# An antibody Fv against a bacterial ABM domain protein

The target is a bacterial ABM domain-containing protein, or possibly one domain of it. Its binding site is a mostly helical surface bordered by loops.

Target sequence: MKESTAGFAVIYRWRLHPGKEAQFIEAWTRISELYLHRHGSLGSRLHRGPEGIWYSYAQWPDRAAREAAFSAGTLDRETGELMRSAIAETLPEIVLEPVVDLMVPTRQTKTES

Starting Fv, heavy (VH) and light (VL) chains: VH: QVQLQESGPGLVKPSETLSLTCTVSGFSDDYQEWHWVRQAPGKGLEWLGVIDDDGDATYNTPFTSRLTISVDTSKNQFSLKLSSVTAADTAVYYCARAFARRLDHWGQGTLVTVSS VL: EIVLTQSPDFQSVTPKEKVTITCRASQSVLLLLHWYQQKPDQSPKLLIKHITRLDSGIPSRFSGSGSGTDFTLTINSLEAEDAATYYCQQSYSRIWTFGQGTKLEIK

All structures and binding changes here are computational predictions, not laboratory measurements. Numbering runs sequentially along each chain, without an antibody scheme. Binder residues are marked heavy or light, and all others belong to the target.

In the starting complex, the light chain meets the target helix at A22, Q23, I25 and E26. Heavy CDR-H3 lies against E26, T29 and R30, while CDR-H1 and CDR-H2 reach toward H37 and R38. Light CDR-L3 touches the target's C-terminal loop at Q108. Each variant is built from, and compared with, the template, meaning the best design so far.

## Around target E26

The first variant carries light R53->L, and predicted binding is essentially unchanged. In CDR-L2, the arginine rests against A22 and Q23 and forms a salt bridge with E26. Leucine gives up that bridge but packs against A22 and E26, and light H50 gains a hydrogen bond to E26, which may compensate. The template keeps its arginine.

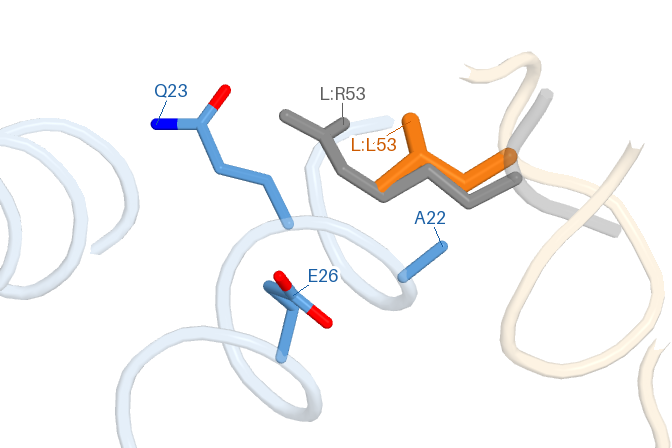
Light R53->L beside target A22, Q23 and E26, with the old side chain gray, the new one orange and target residues blue. Throughout, dashed lines are the polar contacts of just the one model drawn; the description keeps to bonds found in a majority of the models.

With heavy Y59->H + heavy F99->Q + light H50->R, predicted binding is much weaker. In the template, heavy F99 in CDR-H3 leans on R30, light H50 in CDR-L2 leans on E26, and heavy Y59 in CDR-H2 has no consistent partner. The variant cannot be placed reliably on the target. Disturbing the two packing residues is a plausible cause, but the edits cannot be separated, and none is kept.

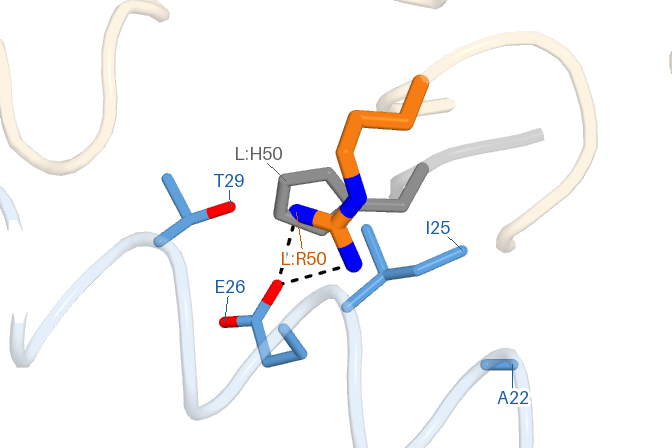
Light H50->R with target A22, I25, E26 and T29.

Heavy Y59->R + heavy R102->N improves predicted binding. Heavy R102 in CDR-H3 packs against E26 and pairs with its charge, whereas the asparagine makes no lasting contact. Neither residue at heavy 59 engages the target here. Elsewhere, heavy A100 gains packing against E26, and heavy D53 loses its salt bridge to R38. A shorter side chain at heavy 102 may let the loop settle against the helix, though either edit could be responsible. Both enter the template.

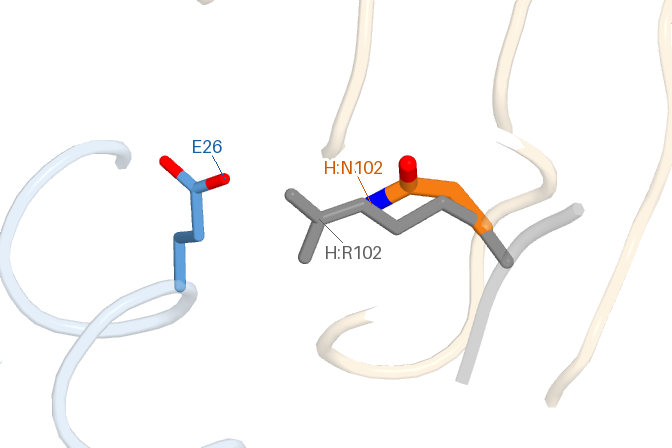
Heavy R102->N next to target E26.

## The helix from target T29 to R38

Heavy A100->D sharply reduces predicted binding. This CDR-H3 alanine nestles among E26, T29 and R30, and with aspartate there is no dependable model of the complex. The larger, charged side chain probably crowds the spot, is costly to strip of water and repels E26. Alanine stays.

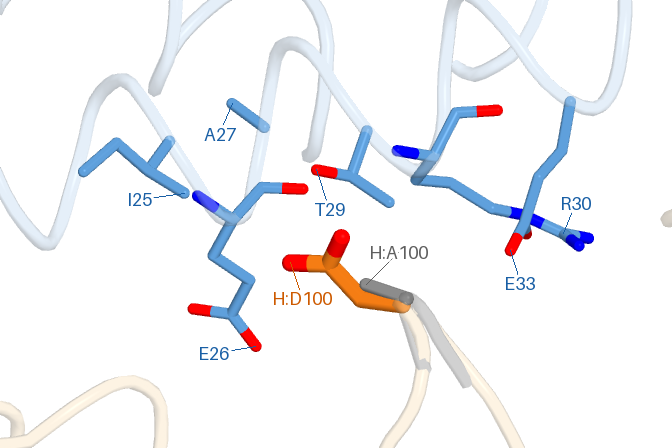
Heavy A100->D laid onto the template's pose, among target residues including E26, T29, R30 and E33.

Predicted binding is weaker with heavy F99->H. Histidine packs against R30 as phenylalanine does, but heavy R101 loses its contact with T29, while light R53 gains packing against E26. The smaller, more polar ring may be a poorer partner for the long side chain and flat charged group of R30. The template keeps phenylalanine.

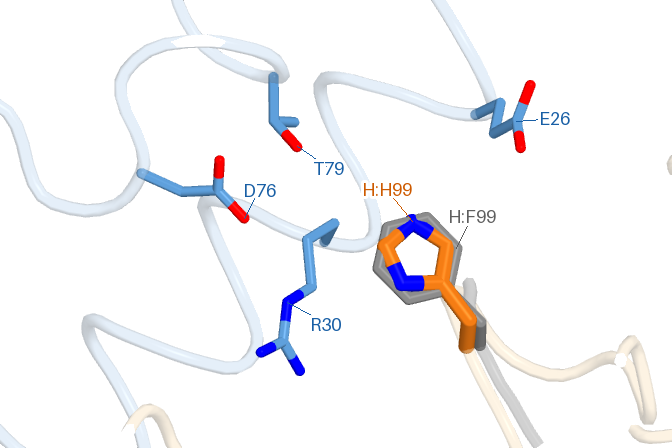
Heavy F99->H with target E26, R30, D76 and T79.

Next comes heavy Y31->A, which greatly reduces predicted binding. This CDR-H1 tyrosine packs against H37 and R38, hydrogen bonds to H37 and makes a backbone hydrogen bond with R30. Alanine has neither ring nor hydroxyl, and the variant finds no convincing placement. The tyrosine appears to anchor this end of the site, and it is retained.

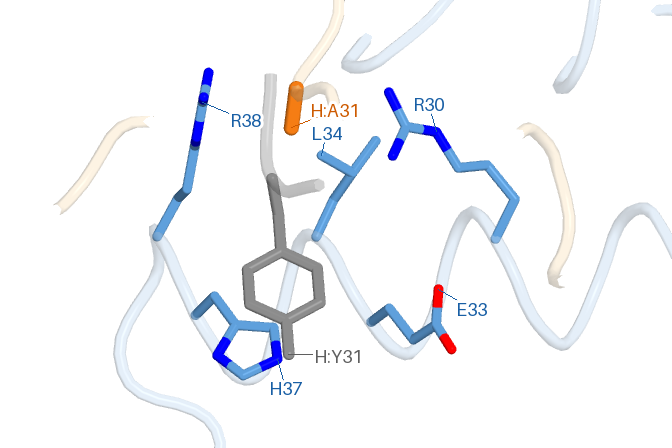
Heavy Y31->A with target R30, E33, L34, H37 and R38.

## The C-terminal loop and the helical face

Heavy T58->Y leaves predicted binding about the same. The CDR-H2 threonine has no regular contact with the target, and tyrosine only grazes T109. A larger side chain at this rim seems to bury too little surface to matter, and the edit is not carried forward.

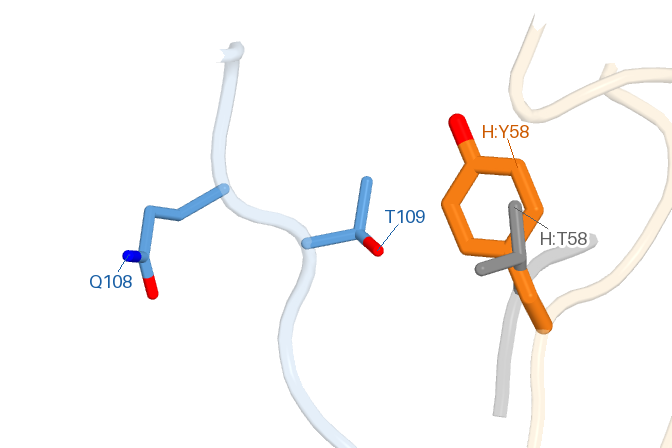
Heavy T58->Y near target Q108 and T109.

For heavy A100->H + light R94->N, predicted binding is far weaker. The edits replace the alanine tucked against the helix and a CDR-L3 arginine that lies along R107 and Q108. The new complex is too uncertain to show contacts. Crowding at heavy 100 would agree with the aspartate result, but the light edit may also contribute. Neither is kept.

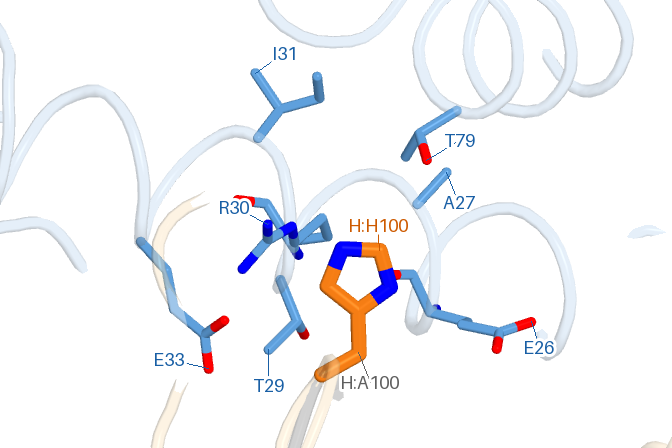
Heavy A100->H laid onto the template's pose, with target E26, T29, R30 and E33 among its neighbours.

Heavy F99->E + light R94->L strongly reduces predicted binding. The template's contacts at these positions, with R30 and the C-terminal loop respectively, give way to an unresolved arrangement. Glutamate might seem a natural partner for R30, but this result and the histidine variant suggest that a nonpolar ring suits it better. The loss of light R94 again clouds the reading, and the template stands.

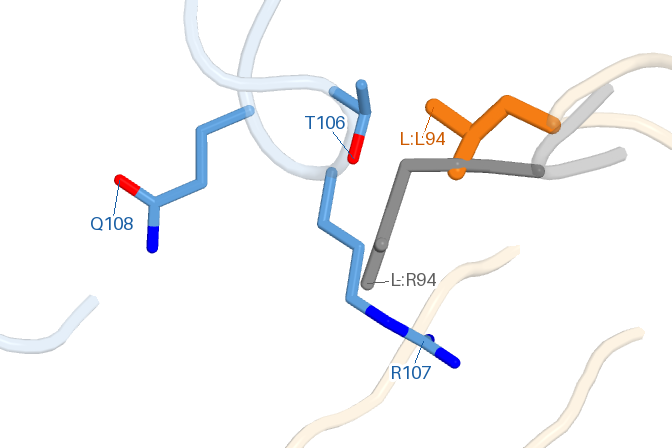
Light R94->L beside target T106, R107 and Q108.

The variant heavy Y31->R + heavy F99->I + light L31->F has much weaker predicted binding. It removes both aromatic side chains near R30 and enlarges the CDR-L1 residue that touches I25. No trustworthy placement emerges. Arginine at heavy 31 could repel R38 as well as forfeit the tyrosine's fit, although no single edit can be blamed. All three are dropped.

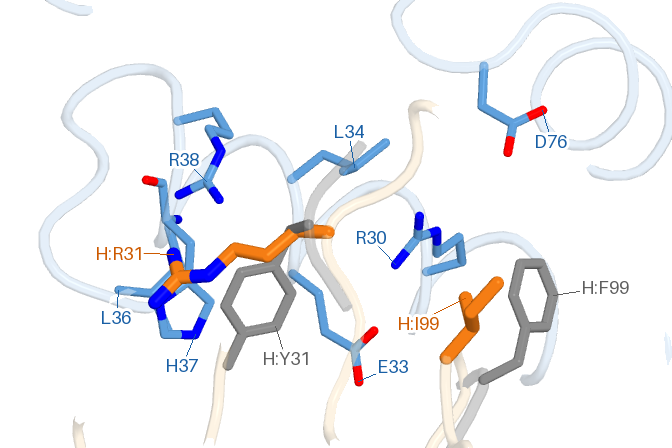
Heavy Y31->R + heavy F99->I laid onto the template's pose, near target R30, E33, H37, R38 and D76.

## The CDR-H2 edge

Predicted binding falls steeply with heavy D54->W + light L31->I. In the template, heavy D54 in CDR-H2 forms a salt bridge with R38, and light L31 contacts I25. The variant's own contacts cannot be modelled with confidence. Trading a charge partner for a bulky ring is the more drastic change and perhaps the main cost, but it is not tested alone. Neither edit is adopted.

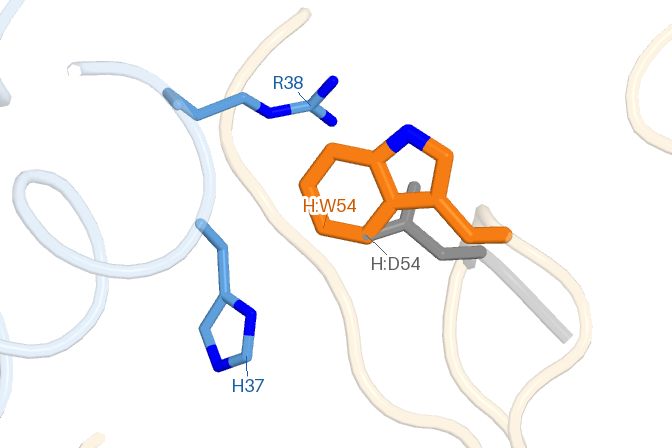
Heavy D54->W with target H37 and R38.

With heavy D56->W, predicted binding is about level. The aspartate only brushes T109 and K110, and tryptophan likewise skims K110 and T111. This CDR-H2 position probably faces enough solvent to accept very different side chains. Aspartate remains in the template.

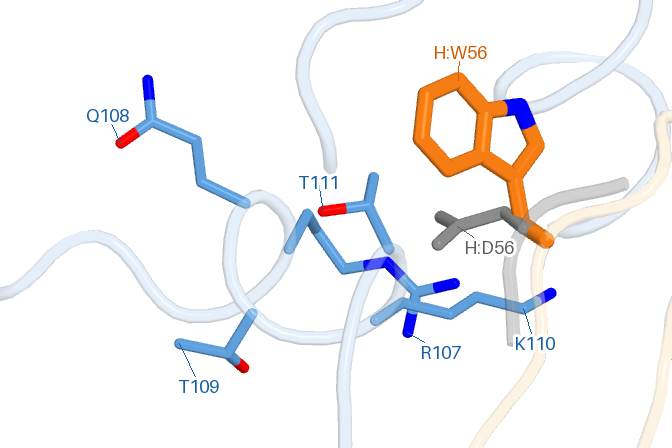
Heavy D56->W along target R107, Q108, T109, K110 and T111.

## The two flanks: target A22 to E26 and the C-terminal loop

Light L31->Q gives stronger predicted binding. Glutamine packs against I25 just as leucine does, and the gains lie elsewhere: heavy D53 recovers its salt bridge to R38, light R53 packs against E26, and light R94 reaches T109. A polar tip may suit a partly exposed position while the stem preserves packing, but the local contacts do not explain the gain. This variant becomes the template.

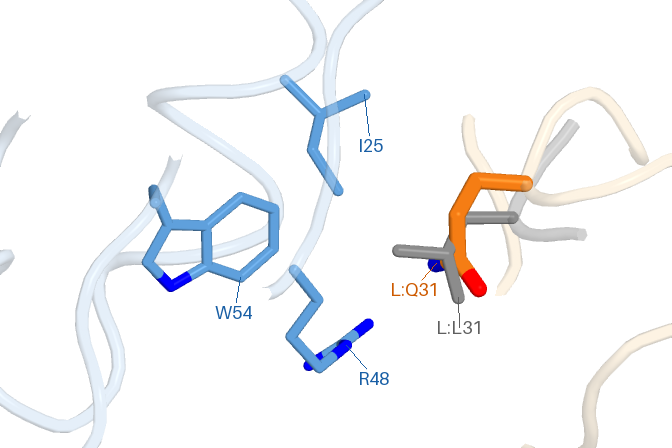
Light L31->Q with target I25, R48 and W54.

Combining heavy N102->S + light R53->L + light Y92->Q improves predicted binding. Light L53 keeps the packing against A22, Q23 and E26 without the arginine's salt bridge. Heavy 102 and light 92, the latter in CDR-L3, have no persistent target contact before or after. The heavy D53 bridge and the light R94 contact with T109 disappear again.

The contacts offer no clear reason for the improvement. Light R53->L alone is neutral in the starting design, so the benefit may come from the other edits or from the changed surroundings. All three pass into the template.

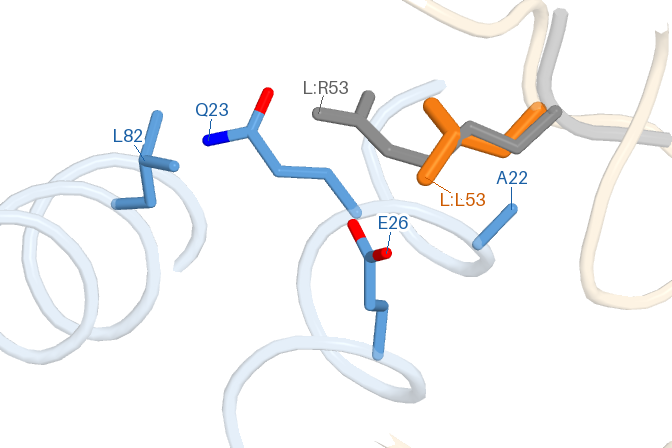
Light R53->L with target A22, Q23, E26 and L82.

Predicted binding is reduced by heavy A57->N + light K49->S + light L53->T. Light K49, a framework residue, packs against E26 and forms a salt bridge with it, whereas serine hardly reaches it. Threonine at light 53 makes only glancing contact with A22 and E26, and heavy 57 in CDR-H2 loses its faint touch on K110 and E112. Heavy A100 also stops packing against E26, although heavy D53 regains its bridge to R38. A looser hold around E26 is the likely cost, and the edits are not kept.

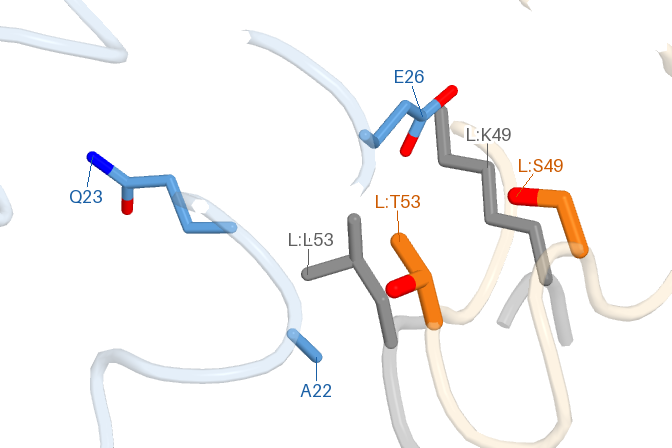
Light L53->T + light K49->S beside target A22, Q23 and E26.

Heavy D53->N + heavy R59->Y + light Q92->N leaves predicted binding roughly unchanged. In this template heavy R59 packs against E112 and forms a salt bridge with it, and tyrosine loses both interactions. Heavy 53 only skirts R38 as either residue, and light 92 still has no stable contact. The E112 bridge may be worth little, as is common for exposed charge pairs near a chain end. The template is left as it is.

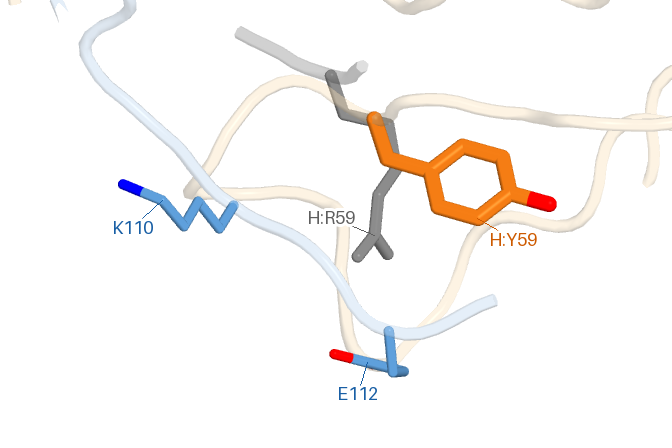
Heavy R59->Y near target K110 and E112.

## The whole interface

The best design overall is the template formed by heavy N102->S + light R53->L + light Y92->Q. Relative to the start, it carries heavy Y59->R + heavy R102->S + light L31->Q + light R53->L + light Y92->Q. Its predicted binding is far stronger, and its interface is modelled with confidence.

Final Fv: VH: QVQLQESGPGLVKPSETLSLTCTVSGFSDDYQEWHWVRQAPGKGLEWLGVIDDDGDATRNTPFTSRLTISVDTSKNQFSLKLSSVTAADTAVYYCARAFARSLDHWGQGTLVTVSS VL: EIVLTQSPDFQSVTPKEKVTITCRASQSVLQLLHWYQQKPDQSPKLLIKHITLLDSGIPSRFSGSGSGTDFTLTINSLEAEDAATYYCQQSQSRIWTFGQGTKLEIK

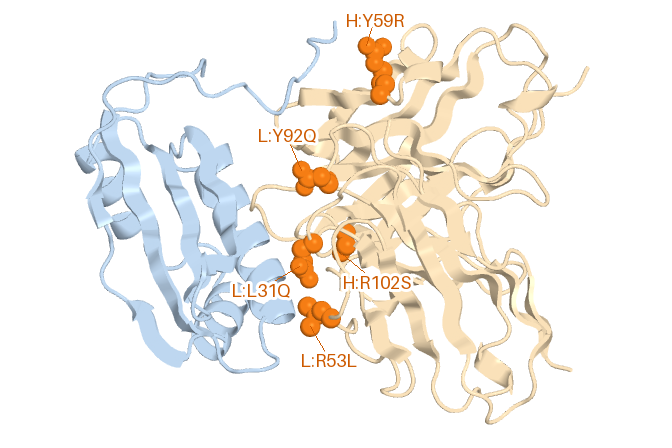
The whole final complex, with the target pale blue, the binder pale orange and side chains that differ from the start as orange spheres.

The predictions favor a binder that meets the target helix with two aromatic side chains and a small one: heavy Y31 against H37 and R38, heavy F99 against R30, and heavy A100 among E26, T29 and R30. Single edits support each of these. Combined edits suggest, less directly, keeping acidic heavy D54 opposite R38, basic light K49 opposite E26, and possibly light R94 along Q108.

Around that core, the predictions prefer glutamine to leucine at light 31 beside I25, and accept leucine or arginine at light 53 to cover A22 and E26. The better designs also have a short polar residue at heavy 102, though that change is never isolated. Rim positions heavy 56, 58 and 59 appear tolerant, and large aromatics there bring no predicted gain.

The changes to avoid are added bulk or negative charge at heavy 100, a polar replacement for heavy F99, and loss of the heavy Y31 side chain. Salt bridges are best judged one by one, since predicted binding improves while two of those to E26 are given up, yet weakens in the variants that remove heavy D54 or light K49.